Interviewer: The target is a PIN domain nucleic-acid-binding protein from Planctomycetia.

Its sequence is: MNAVDTNVLVYVVDAEEPVKQKKAIELLDGLAKASVQTVLLWQAAAEFLRCMRRWEAAGRITRDNTEAYLRQLDAMFEYVYPVRQILDVALDLSSRYSLSHCDSVLLGACVHAGIQTLYTEDLDAKTTYDGVSIVNPFA

The starting minibinder is: MKEKIKELLEEKSDKYPFPYIFFKKYYDSGDSSGYSEKQKKLFLEVMKENFENGEEIYEEFFGN

The predicted pose of the binder on its target:
Amino acid sequence: MNAVDTNVLVYVVDAEEPVKQKKAIELLDGLAKASVQTVLLWQAAAEFLRCMRRWEAAGRITRDNTEAYLRQLDAMFEYVYPVRQILDVALDLSSRYSLSHCDSVLLGACVHAGIQTLYTEDLDAKTTYDGVSIVNPFA
Amino acid sequence: MKEKIKELLEEKSDKYPFPYIFFKKYYDSGDSSGYSEKQKKLFLEVMKENFENGEEIYEEFFGN
Repeated sequence: MNAVDTNVLVYVVDAEEPVKQKKAIELLDGLAKASVQTVLLWQAAAEFLRCMRRWEAAGRITRDNTEAYLRQLDAMFEYVYPVRQILDVALDLSSRYSLSHCDSVLLGACVHAGIQTLYTEDLDAKTTYDGVSIVNPFA
Repeated sequence: MKEKIKELLEEKSDKYPFPYIFFKKYYDSGDSSGYSEKQKKLFLEVMKENFENGEEIYEEFFGN
């Protein structure tokens, strides 16, 4: 299974970052055509919604846009929901690697779910975290 | 039909930015197979929201 970080989803809707937007769209198109399933971690979906609510407050998008984006995510991905054990995995990862809190929880969810590849710009692409490979699609 | 869907994606790209859901696979190959039931349901909803004949567009796109 593959997973994408919140920023990949945000770049798809970010016309102010046209180069990264194009790369994010091309990544998701390729993942949708691949035989390996890509899932949506609940934490990434929740953070995406938080970003969209900030854009709504700034007048950048409407509530109708946000609702349409969520319906599109529902059609693209199966969700992987959090379980309590993820917090223990996150603490263990944070004791072995120099990770922010948010990164340790995201990786904990990946490790627990058996994610093979996480697409993100925020982690070291040369490091494999307990079987989770990092690919930066924007490099 | 393909032209109408393409025009929708271009006109409303700020609302439907995930283009592979609605058109990309068909646009690249002319192949409407391989869409999940969730994707087909979303396609129908979007067609009905944007076209008076949205159900007819859905039936022509996915056929039988």

All structures and binding effects here are computed, not measured.

The binder's Gln39, in helix 3, rests against the target's Ala75. Is predicted binding gained or reduced with Q39I?

Designer: Reduced, so the starting design remains our template. Isoleucine still touches Ala75, so the contacts don't explain the drop. The position may prefer a polar side chain.

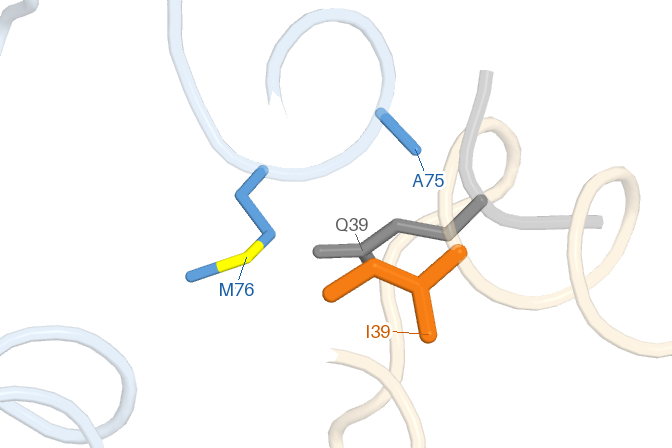
Q39I is shown with the old side chain in gray, the new one in orange, and target residues Ala75 and Met76 in blue. The close-ups each come from a single predicted structure, whose polar contacts are dashed; the text counts only contacts that most of the models share.

Interviewer: The binder's Pro17, in helix 2, lies against the target's Val12, Val13 and Tyr69. Does P17N disrupt association?

Designer: Yes, association is predicted to suffer. The variant has no reliable pose from which to read contacts. A polar amide is probably a poor substitute for a rigid, nonpolar ring on this hydrophobic patch.

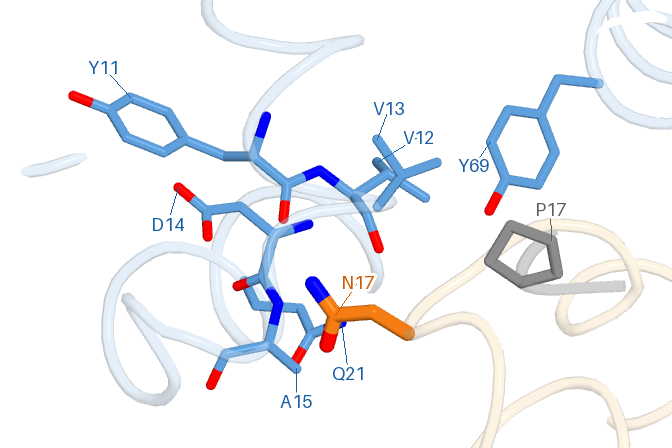
P17N is overlaid on the template's pose, near target residues including Val12, Val13 and Tyr69.

Interviewer: Ser13, in the binder's helix 1, has no steady contact with the target. True or false: the S13F variant and the template bind about equally?

Designer: False; the variant is predicted to bind far better and becomes the template. Phe13 reaches the target's Ile25, likely burying nonpolar surface that serine cannot cover. The binder's Ile21 and Phe22 also gain contacts with the target's Val12 and Ala32, respectively, and its Lys38 hydrogen-bonds to the target's Asp74 backbone. The gain comes even though binder Lys15 loses its salt bridge to target Asp64.

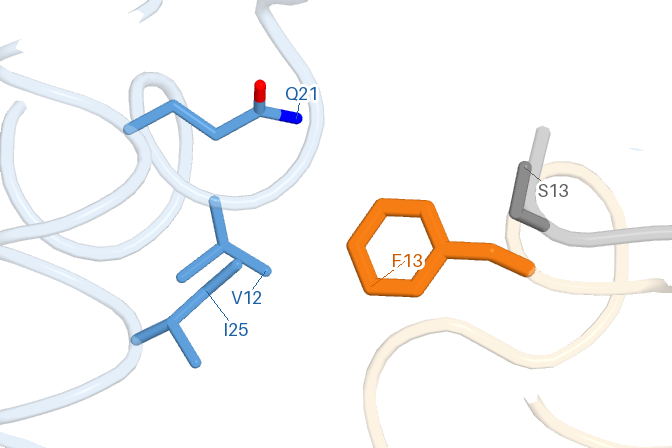
S13F appears with target residues Val12, Gln21 and Ile25.

Interviewer: The binder's Lys15, in helix 1, makes a backbone hydrogen bond to the target's Gln72. If we make K15I, do we lose affinity?

Designer: No, modelled affinity is about the same, and the template keeps lysine. Isoleucine makes the same backbone bond, which may be why the side chain matters little.

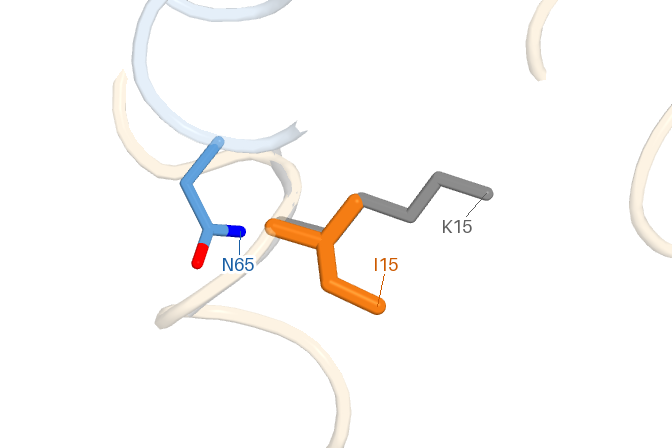
K15I is drawn beside the target's Asn65.

Interviewer: Ile21, in the binder's helix 2, touches the target's Val12, Ile25, Leu28 and Asp29. Does I21Y raise, lower or preserve binding?

Designer: It lowers predicted binding sharply, and no dependable pose emerges. Isoleucine seems to fit this mostly aliphatic patch closely, leaving little room for a large ring with a polar hydroxyl.

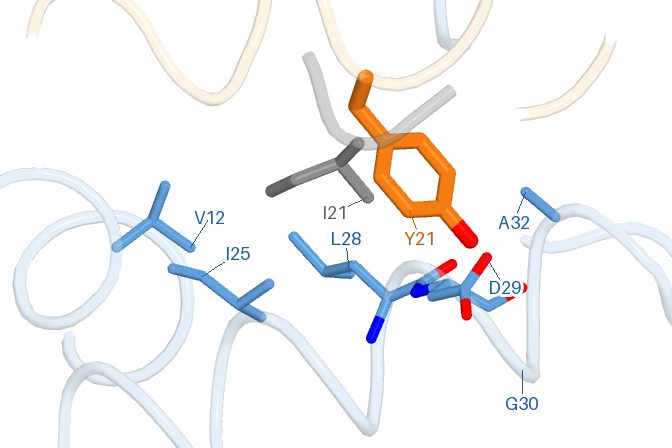
I21Y is overlaid on the template's pose, near target residues including Val12, Ile25, Leu28 and Asp29.

Interviewer: The binder's Asp14, in helix 1, hydrogen-bonds through its backbone to the target's Tyr69. Tell me plainly whether D14E helps or harms binding.

Designer: Neither, really, in the predictions, so aspartate stays. Glutamate keeps both the charge and the backbone bond, and its extra length appears to add nothing.

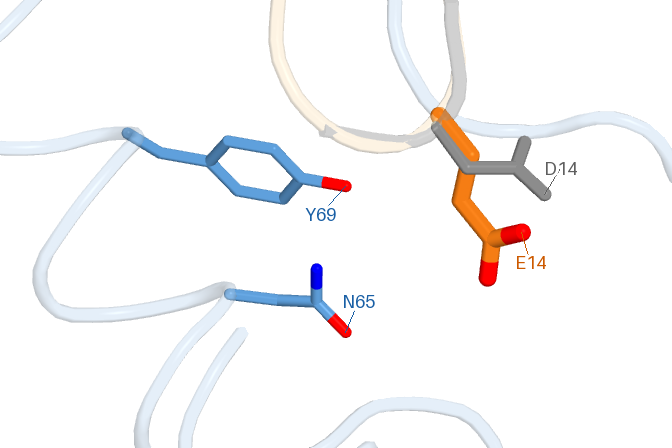
D14E is shown with target residues Asn65 and Tyr69.

Interviewer: The binder's Pro17 now touches the target's Val13 and Tyr69. Is binding gained or reduced with P17Q?

Designer: Greatly reduced, by prediction, and the variant cannot be placed with confidence. Both amides fare poorly here, which suggests that proline supplies a compact nonpolar contact and perhaps shapes the start of helix 2.

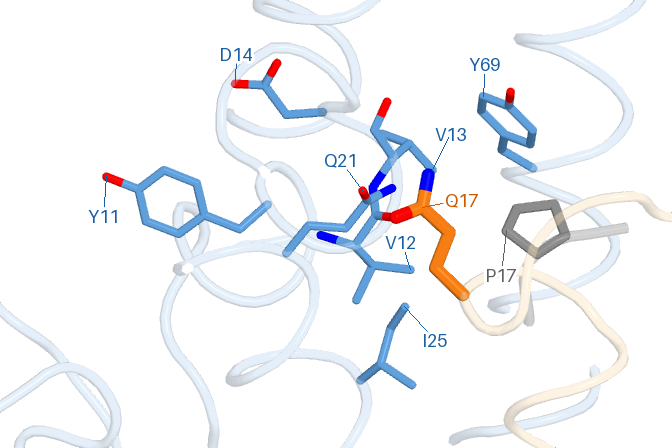
P17Q is overlaid on the template's pose, near target residues including Val12, Val13 and Tyr69.

Interviewer: In this template, the binder's Gln39 leans on the target's Met76. Does Q39F disrupt association?

Designer: Yes, computed association is much weaker. Phenylalanine keeps the Met76 contact and adds a backbone-to-backbone hydrogen bond with the target's Ala75, but binder Lys38 loses its bond to the target's Phe77 backbone. Binder Asp28 gains a salt bridge to target Lys33 while approaching the like-charged target Asp29. The contacts are mixed, though both changes at 39 point to a preference for glutamine over hydrophobic side chains.

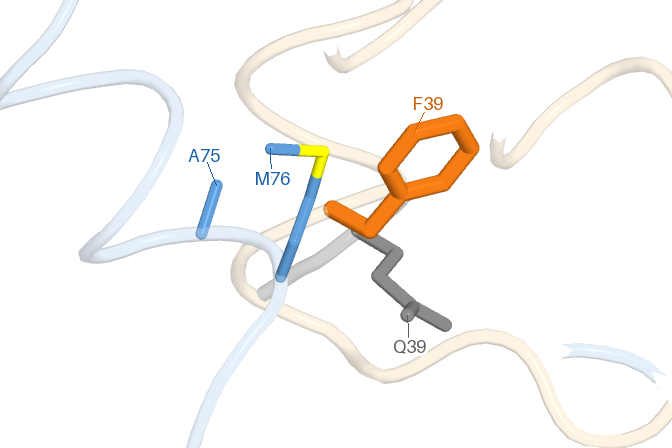
Q39F appears beside target residues Ala75 and Met76.

Interviewer: The binder's Lys38, in helix 3, hydrogen-bonds to the target's backbone at Asp74 and Phe77, touches its Ala75 and forms a salt bridge with its Glu78. Suppose I claim that K38W and the template bind about equally. True or false?

Designer: False; the variant is expected to bind far worse. Tryptophan lies against the target's Ala32 and Met76 instead, and the binder's Phe13 and Ile21 lose contacts. Lysine's positive tip suits backbone carbonyls and a carboxylate, so removing it probably releases an anchor that positions the binder.

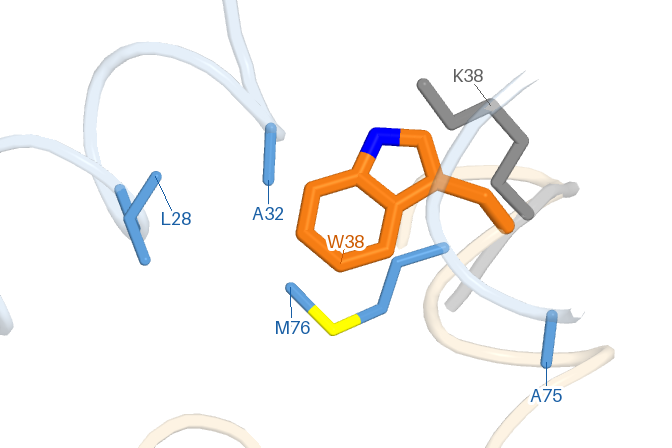
K38W is shown with the template overlaid on the new pose, beside target residues Leu28, Ala32, Ala75 and Met76.

Interviewer: Return to the binder's Ile21, set among the target's Val12, Ile25, Leu28 and Asp29. If we make I21K, do we lose affinity?

Designer: Yes, predicted affinity falls. Lysine lies against the target's acidic Glu26 and Asp29, while the binder's Pro17, Phe18 and Phe22 give up some nonpolar contacts. Taken with tyrosine, this suggests that the site needs a nonpolar side chain of moderate size.

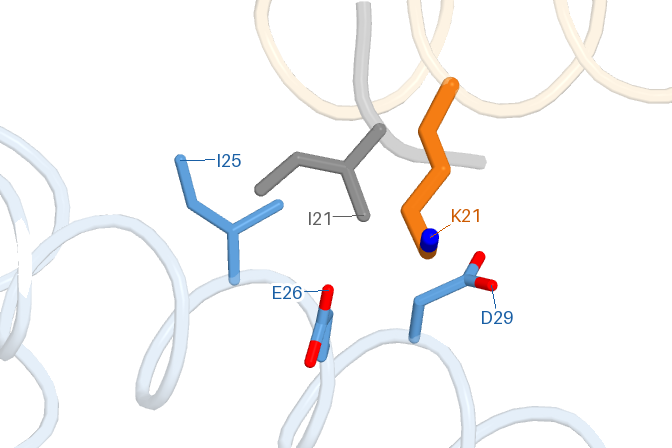
I21K is shown with the template overlaid on the new pose, beside target residues Ile25, Glu26 and Asp29.

Interviewer: Lys24, in the binder's helix 2, rests against the target's Asp29. Say whether K24W raises, lowers or preserves binding.

Designer: It lowers modelled binding. Tryptophan finds no lasting contact, and binder Lys38 loses its bond to the target's Phe77 backbone. A flexible, positive side chain is plausibly the better neighbor for aspartate.

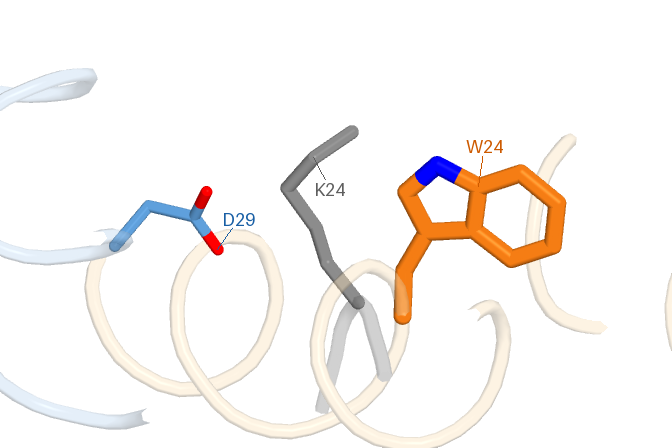
K24W is drawn with the target's Asp29.

Interviewer: The binder's Phe22, also in helix 2, touches the target's Ala32, Met76 and Phe77. Put plainly, does F22I help or harm?

Designer: It helps predicted binding, and this variant becomes the template. Ile22 meets the target's Ala75 and Met76. Binder Tyr20 now reaches target Ile25, and binder Ile21 reaches Met76. The smaller side chain may let the helix settle more closely.

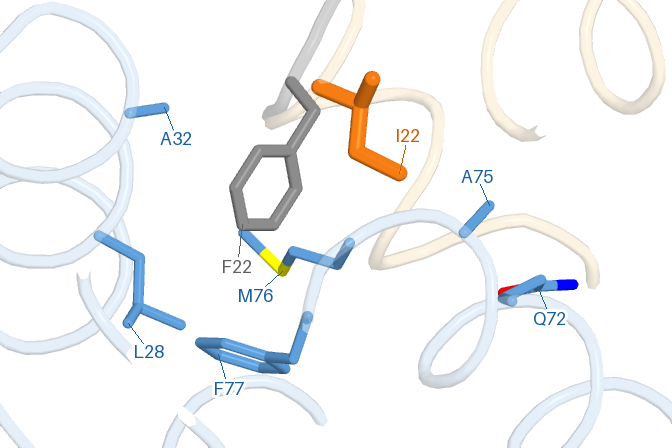
F22I appears among target residues including Ala32, Ala75, Met76 and Phe77.

Interviewer: The binder's Lys15 still has its backbone bond to the target's Gln72. On this template, is binding gained or reduced with K15I?

Designer: Neither; predicted binding is essentially unchanged, and lysine stays. The bond again survives, as one would expect of a backbone interaction.

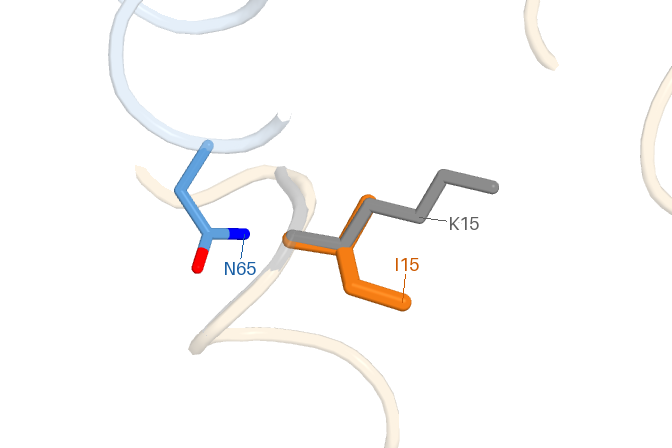
K15I is shown near the target's Asn65.

Interviewer: Pro19, in the binder's helix 2, sits against the target's Gln72. Does P19L disrupt association?

Designer: No, computed association is about the same, so the change is not carried forward. Leucine still touches Gln72 and adds a backbone hydrogen bond to it, while nearby contacts are both gained and lost. These shifts may cancel out.

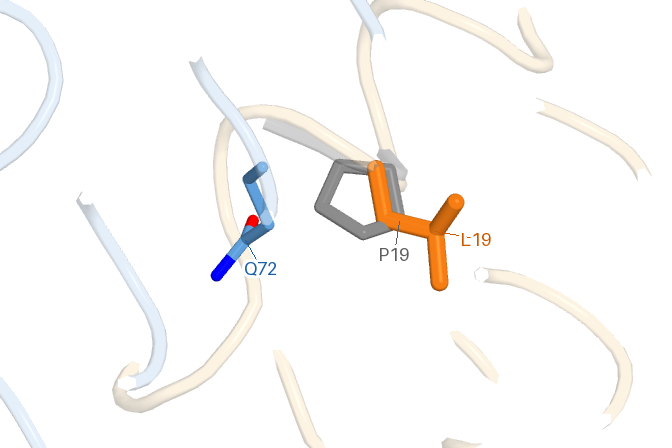
P19L is drawn beside the target's Gln72.

Interviewer: The binder's Phe61, in helix 4, has no stable target contact. True or false: F61Y and the template bind about equally?

Designer: True, as far as the predictions go, and phenylalanine stays. Tyrosine makes no stable contact either, presumably because it lies away from the interface.

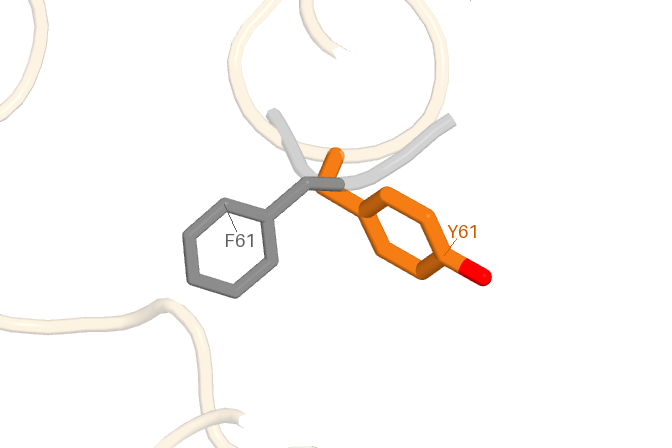
F61Y is shown with no target residue close enough to draw.

Interviewer: Ser32, in a binder loop, also lacks a lasting target contact. Do we lose affinity with S32T?

Designer: No, affinity is predicted to hold, and the template keeps serine. Threonine doesn't engage the target either, so its added methyl likely has nothing to bury against.

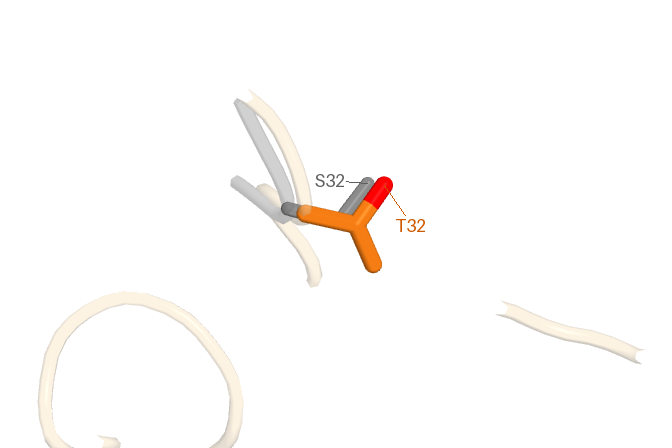
S32T appears with no target residue near enough to include.

Interviewer: Which design comes out best overall?

Designer: The one carrying S13F and F22I. It is predicted to bind far better than the start, and its interface is modelled with confidence.

Its sequence is: MKEKIKELLEEKFDKYPFPYIIFKKYYDSGDSSGYSEKQKKLFLEVMKENFENGEEIYEEFFGN

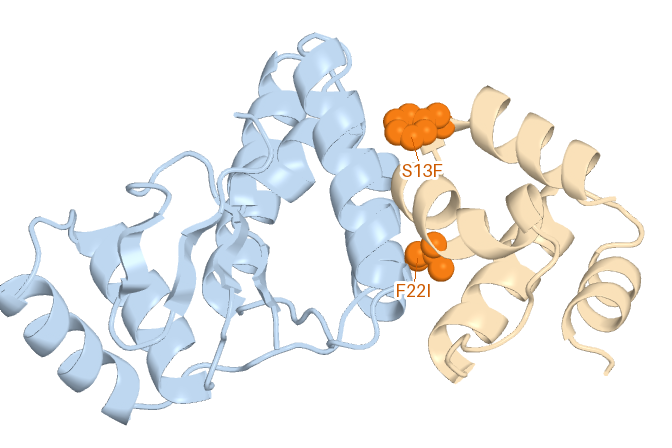
The whole final complex shows the target in pale blue, the binder in pale orange, and the side chains changed by S13F and F22I as orange spheres.

Interviewer: What does this target want from a binder?

Designer: The predictions favor a closely fitted hydrophobic center. The binder's Phe18, never varied, lies among the target's Val12, Val13, Phe48, Tyr69, Leu73 and Met76. Around it, the favored binder residues are phenylalanine at 13 to reach target Ile25, compact proline at 17, and medium-sized, aliphatic isoleucines at 21 and 22. Binder Leu42, also untested, covers the target's Gln72 and Ala75.

At the edges they favor polar side chains: binder Lys38 for the target's backbone and Glu78, binder Gln39 beside target Ala75, and binder Lys24 beside target Asp29. Binder positions 14 and 15 bond through the backbone and tolerate the changes tried, as do 19, 32 and 61.

They argue against amides at binder position 17, tyrosine or lysine at 21, and bulky hydrophobic replacements at 24, 38 and 39.